Substitutions in a minibinder against a bacterial dioxygenase ferredoxin

The starting design, a helical minibinder of 92 residues, lay with its first helix along the ferredoxin subunit of a bacterial 3-phenylpropionate/trans-cinnamate dioxygenase. All structures and binding changes described here were computed, and none was measured.

Target sequence: MAKWVRVASVEELKEQNPLLVVLDNEDVALYRVKDQYFATDDLCSHAEASLAEGDLKGYLIHCPRHGGQFDVRTGEAKHFPAYAPIRTYPVKVEGHDIFIDTERD

Starting binder sequence: MTKEQRHFVLRNYKIFDERANWAKHIIDNDVDISKKQRKEYIEDFKEFKKKSKKALKIVLKKIKDKKYVKEFIRKYKKAVKLVDKLIKWLKR

This is the structural model for those sequences.
Amino acid sequence: MAKWVRVASVEELKEQNPLLVVLDNEDVALYRVKDQYFATDDLCSHAEASLAEGDLKGYLIHCPRHGGQFDVRTGEAKHFPAYAPIRTYPVKVEGHDIFIDTERD
Amino acid sequence: MTKEQRHFVLRNYKIFDERANWAKHIIDNDVDISKKQRKEYIEDFKEFKKKSKKALKIVLKKIKDKKYVKEFIRKYKKAVKLVDKLIKWLKR
Repeated sequence: MAKWVRVASVEELKEQNPLLVVLDNEDVALYRVKDQYFATDDLCSHAEASLAEGDLKGYLIHCPRHGGQFDVRTGEAKHFPAYAPIRTYPVKVEGHDIFIDTERD
Repeated sequence: MTKEQRHFVLRNYKIFDERANWAKHIIDNDVDISKKQRKEYIEDFKEFKKKSKKALKIVLKKIKDKKYVKEFIRKYKKAVKLVDKLIKWLKR
């Protein structure tokens, strides 16, 4: 069962410029690539670092510490020291509002 | 617990699990890490231990919900144990 939470407006989220969203139970990084929207956990899985503060290059988010990389579409680890996938969140846009589904499977 | 306290506790649970899992992965797979990167990781994990000890002190002082405190202690101890093993492994 989905739990859609409004997290940002489309105007707040710039192309290739990740946005940190602090929710009650988790921190989430939002991404915009070619007007597509994605969301992952913000905490880098190999370091205590914020992915929202990293560099987004195409679909790859570069962790600001130690060079780990993840594909924002799938959460897949793409470059050491990243080794395990990170959680992604389904995203939908209604009008100018961005929602993510925070329901855990 | 306040909303802010719960967020603090849950964020640290995640950090403990991720640091523990990464440490175990590196050791178990004998991952090849350069001498320069070894030094950087050692300093990172020493900093993690310092921050984690401060976080534990806050939890022991301020968090009343014994279920959350007990789980915090469990995850903290597991993470520090694996991090200590990793630091030794990195120095070899």

Early in helix 1, the binder's K3, R11 and K14 formed salt bridges with the target's D24, D27 and D41, respectively. Further along, binder W22 nestled against target H46, F80, P81 and Y83. From helix 2, binder Y41 rested on target H66, and binder D44 paired with target R65. Each trial was built on and compared with the best design so far, called the template.

In trial 1, R19Q+N21R did not alter the predicted association with the target. In helix 1, Q19 kept the arginine's hydrogen bond to the backbone of target H46 and added one to A47. R21 lost the backbone hydrogen bond to target Y83, which it now only grazed. These changes may have offset each other, and the starting design remained the template.

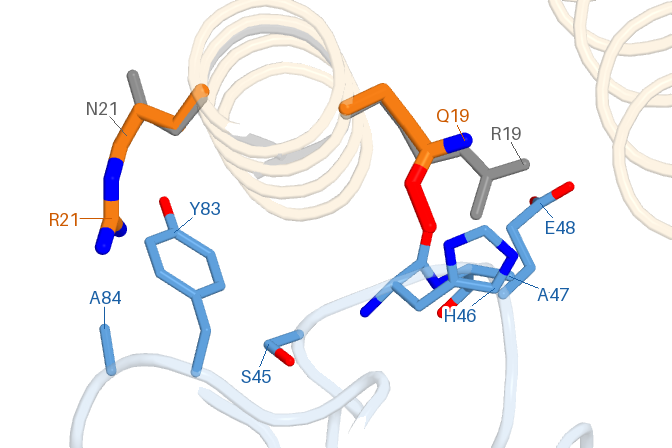
R19Q+N21R near target H46, A47 and Y83, with old side chains in gray, new ones in orange and target residues in blue. Only one of the repeated predictions is pictured each time, with dashes for its possible hydrogen bonds; only those that persist from model to model count as bonds in the text.

Trial 2 introduced H25D+Y41T, and the predicted consequence was a large loss of binding. Binder H25 had rested on target Y83, and binder Y41 on target H66. The variant could not be placed confidently on the target, so its contacts were unknown. Replacing both rings with short polar groups plausibly removed needed packing.

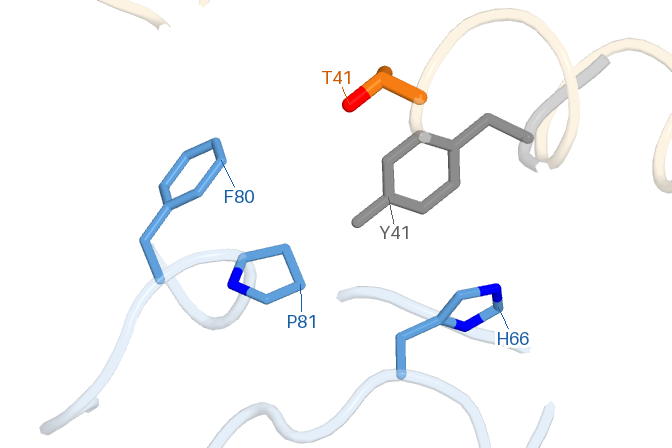
Y41T beside target H66, F80 and P81.

Trial 3 evaluated R19K+Y41L, and the prediction was unfavorable. K19 preserved the hydrogen bond to the target's H46 backbone, but L41 left target H66 and only brushed H46. Binder I26 and V31 also came away from target F80. Leucine may have been a poor replacement for a flat ring, although the lysine could have contributed.

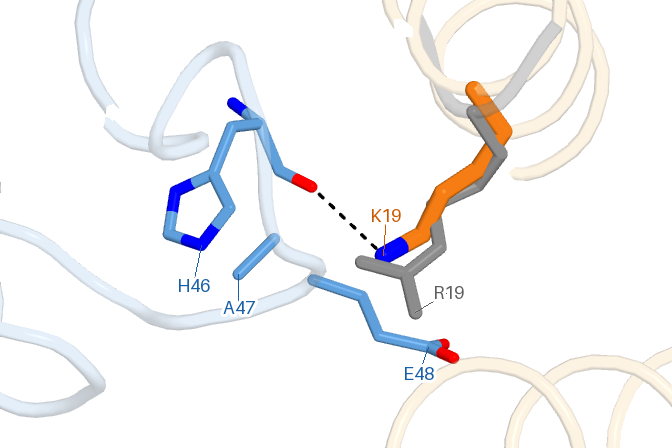
R19K beside target H46, A47 and E48.

With R11F+E18S, both in helix 1, trial 4 gave the target what was predicted to be a looser partner. F11 could not sustain the arginine's salt bridge to target D27. S18 traded packing on target S45 for a hydrogen bond to its backbone, and binder K3 lost its bridge to target D24. Poorer charge pairing with this acidic surface was a likely cause.

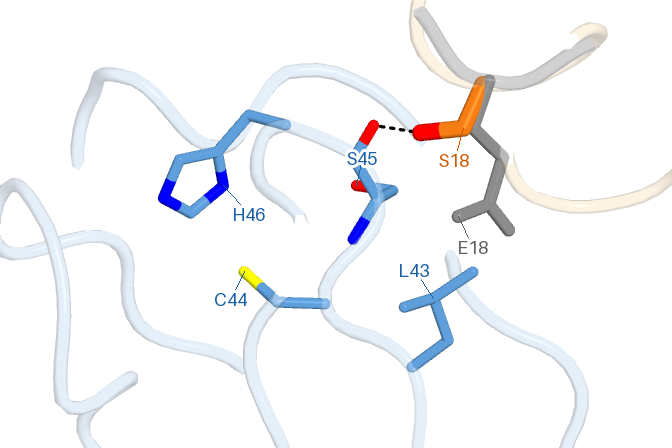
E18S beside target L43, C44, S45 and H46.

When F16Q+Y41F was applied in trial 5, predicted binding went up. Position 16 in helix 1 had no steady target contact as either residue. F41 kept the tyrosine's packing on target H66 and also reached F80 and P81. Removing the hydroxyl probably let the ring settle against these nonpolar neighbors, though an indirect effect of Q16 was possible. This variant became the template.

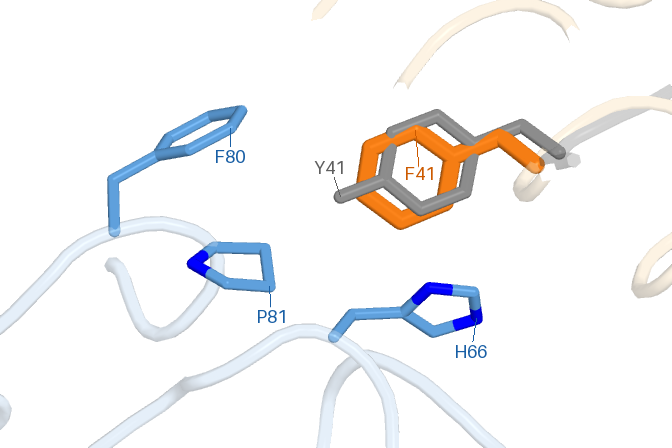
Y41F beside target H66, F80 and P81.

Carrying L10F+W22F, the modelled complex of trial 6 appeared about as stable as the template's. In helix 1, F10 leaned on target N25 as leucine had. F22 still packed against target H46, P81 and Y83, but gave up F80 and the hydrogen bond to the P81 backbone, while its own backbone bonded to Y83. The template was kept.

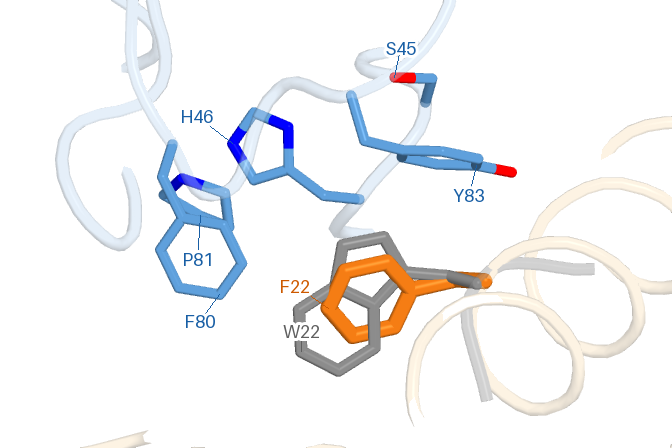
W22F among target S45, H46, F80, P81 and Y83.

In trial 7, W22F+E43K left the predicted association essentially unchanged and was not adopted. Binder position 43, in helix 2, made no lasting target contact with either charge, and F22 repeated its previous arrangement. Together, these trials suggested that the tryptophan's hydrogen bond was dispensable when another hydrophobic ring filled the site.

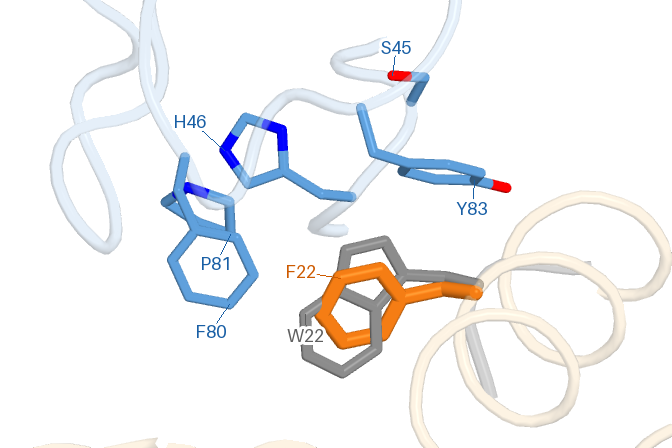
W22F, from the W22F+E43K variant, near target H46, F80, P81 and Y83.

For E18M+W22H in trial 8, the computed result was a large loss. M18 extended the glutamate's packing from target S45 to L43. H22 retained target H46 and Y83 but not F80 or P81, and binder I26 also slipped off F80. Histidine, smaller and more polar than phenylalanine, may have covered this patch poorly, but the methionine could equally have been responsible.

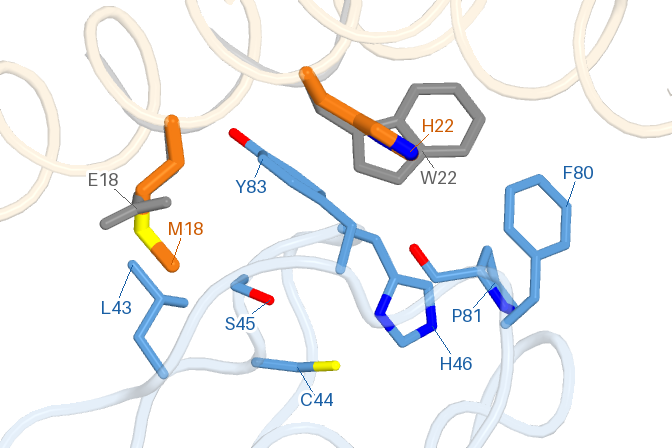
W22H and E18M near target L43, S45, H46, F80, P81 and Y83.

Trial 9 tested E40L+F41L in helix 2, and the prediction was strongly unfavorable. In the template, binder E40 had skimmed target H66, while F41 had lain against H66, F80 and P81. No reliable bound arrangement emerged for the variant. As in trial 3, losing the aromatic ring was a plausible cause, here compounded perhaps by the change next door.

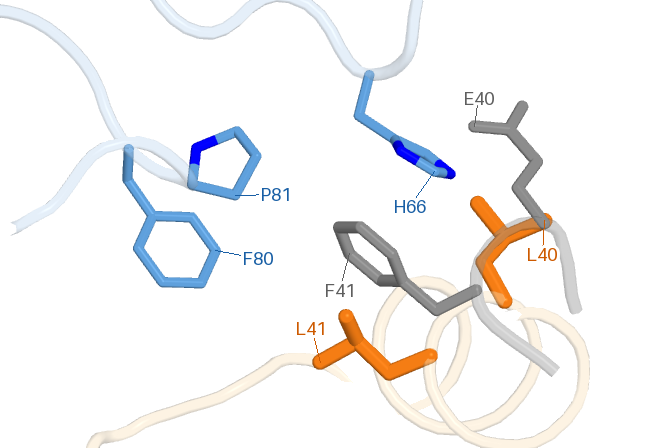
F41L and E40L beside target H66, F80 and P81.

F41D+E47F, in trial 10, was predicted to make the binder a much looser partner. The new aspartate abandoned the ring's packing and only grazed target H46. Also in helix 2, binder E47 had formed a salt bridge with target R65, whereas F47 found no steady contact. A nonpolar site had been offered a charge, and a charged site a hydrocarbon, so either mismatch could have mattered.

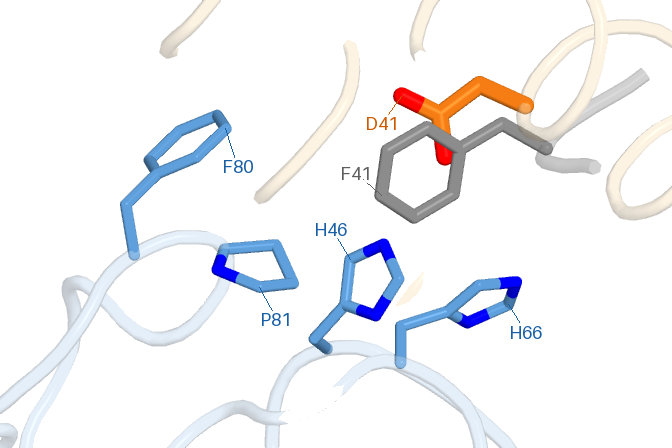
F41D near target H46, H66, F80 and P81.

With K3V+Q37K in trial 11, predicted binding stayed flat. Near the start of helix 1, V3 packed on target D24, which the template's lysine only brushed. In helix 2, K37 kept the glutamine's glancing contact with target H66 but not that with F80. Both positions seemed peripheral, and the template stood.

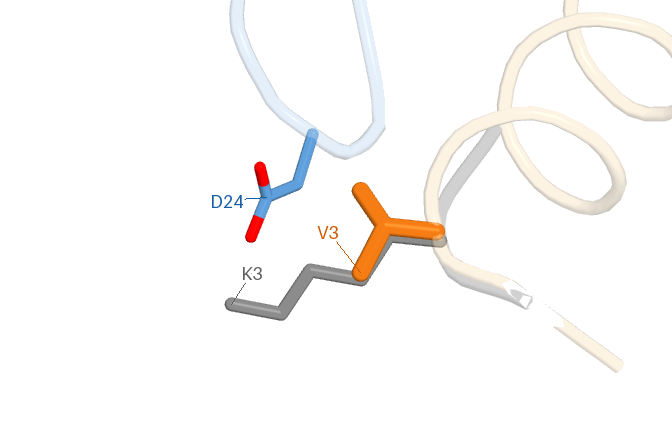
K3V beside target D24.

The modelled complex carrying I15L+H25M in trial 12 appeared far less stable than the template's. In helix 1, L15 packed on target L43 and E48 just as isoleucine had, and M25 touched A84 as well as Y83. However, binder W22 lost target Y83, and binder E18 came near the like-charged target D41. These shifts hinted at a poorer fit but did not clearly explain so large a drop.

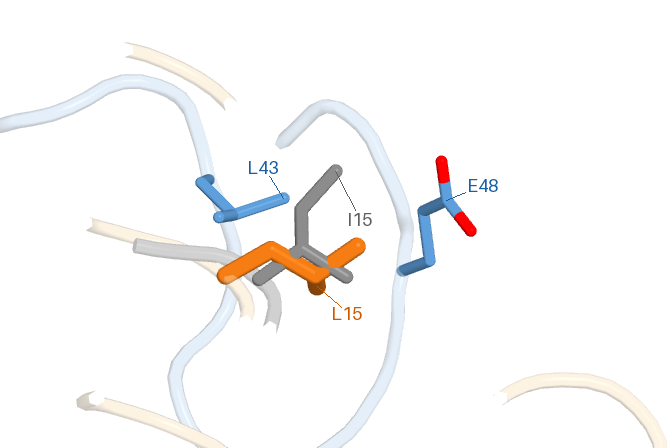
I15L beside target L43 and E48.

In trial 13, K14R+I26T weakened the predicted association. Both lay in helix 1. R14 maintained the salt bridge to target D41 and the packing on L43, but approached the target's positive R104. The smaller, polar T26 lost the isoleucine's contact with target F80. Repulsion, lost hydrophobic packing or both could have accounted for the result.

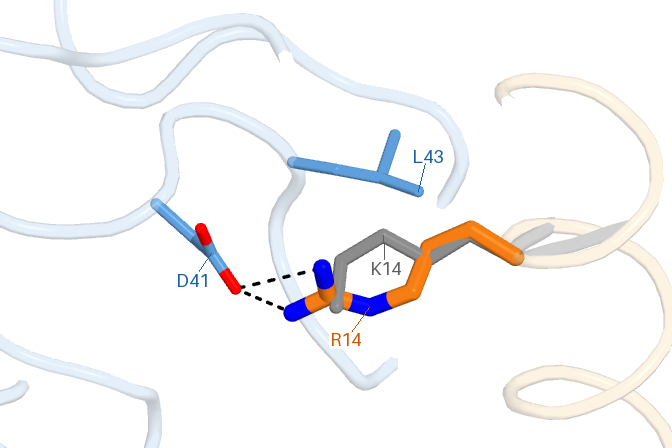
K14R beside target D41 and L43.

Trial 14 combined R6A+E18M, and the computed effect on binding was a large loss. A6, early in helix 1, could not make the arginine's hydrogen bond to target N25. M18 spread across target L43, C44 and S45, while binder K14 lost both L43 and its bridge to target D41. Methionine had now featured in both this drop and that of trial 8, and may have crowded the site.

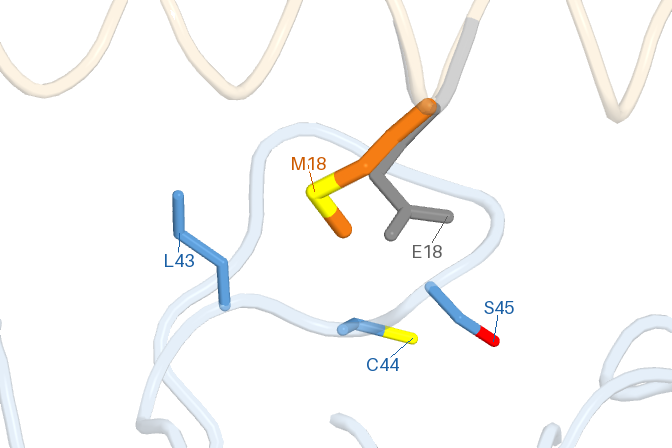
E18M beside target L43, C44 and S45.

The prediction for H7Y+R19M in trial 15 was strongly unfavorable. In helix 1, Y7 kept the histidine's packing on target V22 and hydrogen bond to D27, but lost contact with D24. M19 gave up the arginine's packing on target A47 and hardly reached H46. Since glutamine had been tolerated at 19, a polar tip may have mattered there, though the contacts left the size of the loss unexplained.

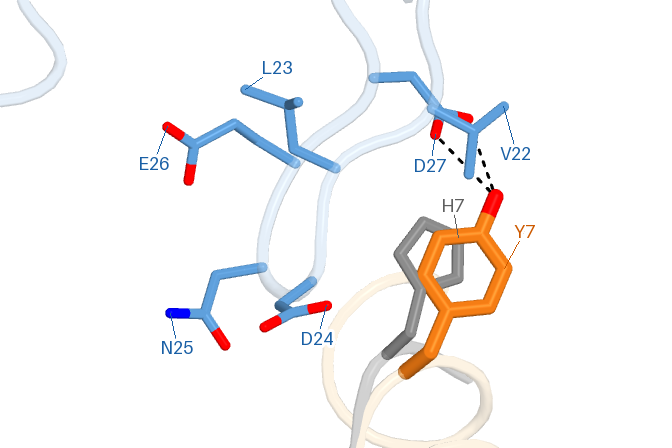
H7Y beside target residues V22 through D27.

With F41I+E47Q in trial 16, the target was expected to find the binder a much looser partner. Neither new residue held a steady contact, so the packing on target H66, F80 and P81 vanished along with the salt bridge to target R65. Hydrophobicity alone again seemed insufficient at binder position 41, although the lost charge could have shared the blame.

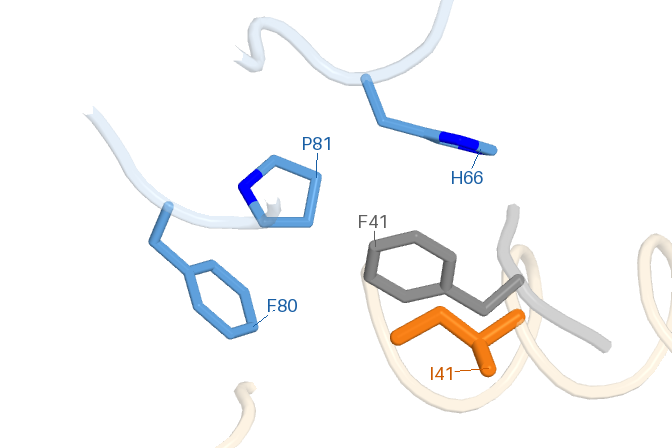
F41I near target H66, F80 and P81.

When E18L+E40D was applied in trial 17, predicted binding rose. L18 packed on target S45 as the glutamate had, and D40, like E40, only skimmed target H66. Elsewhere, binder R11 gained packing on target L43, and binder D44 on target R65. Leucine may have removed a negative charge near target D41 without methionine's longer reach, but its effect was not separated from that of D40. This variant became the template.

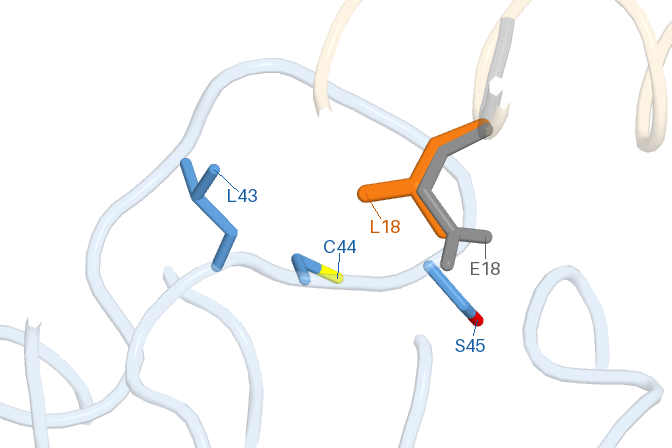
E18L beside target L43, C44 and S45.

The best design overall therefore carried F16Q+E18L+E40D+Y41F. It was predicted to bind far better than the starting design, with a confidently modelled interface.

Final binder sequence: MTKEQRHFVLRNYKIQDLRANWAKHIIDNDVDISKKQRKDFIEDFKEFKKKSKKALKIVLKKIKDKKYVKEFIRKYKKAVKLVDKLIKWLKR

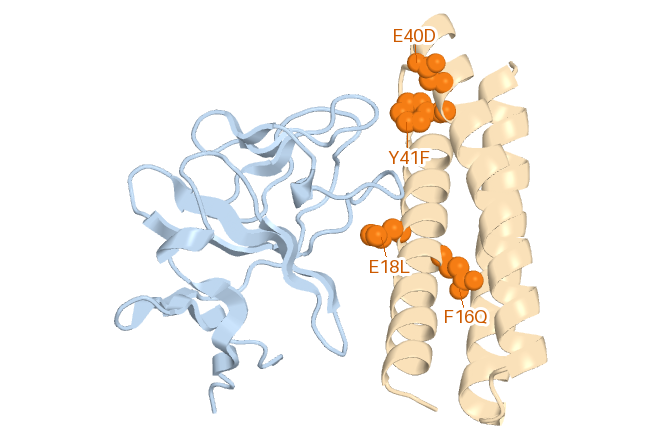
The final complex, with the target in pale blue, the binder in pale orange and side chains that differ from the start as orange spheres.

The predictions favored aromatic rings against the target's H46, H66, F80, P81 and Y83: phenylalanine at binder position 41, and tryptophan or phenylalanine at 22. They also favored keeping the binder's H25 on target Y83 and I26 on target F80, which binder V31 and I33 covered too. Along helix 1, the preferred design paired R11 and K14 with the target's acidic D27, E48 and D41, placed I15 and L18 on target L43 and S45, and kept the polar H7 and R19 for hydrogen bonds. Opposite target R65, acidic residues were favored at binder positions 44 and 47, though 44 was never varied and only its bridge appeared in the final model.

The predictions argued against nonaromatic residues at binder position 41, methionine or serine at 18, histidine at 22, and giving up salt bridges to target D27, D41 or R65. Because substitutions always came in pairs, these preferences were inferences, and the best supported was the one that recurred across different pairings: keep a flat aromatic ring at position 41.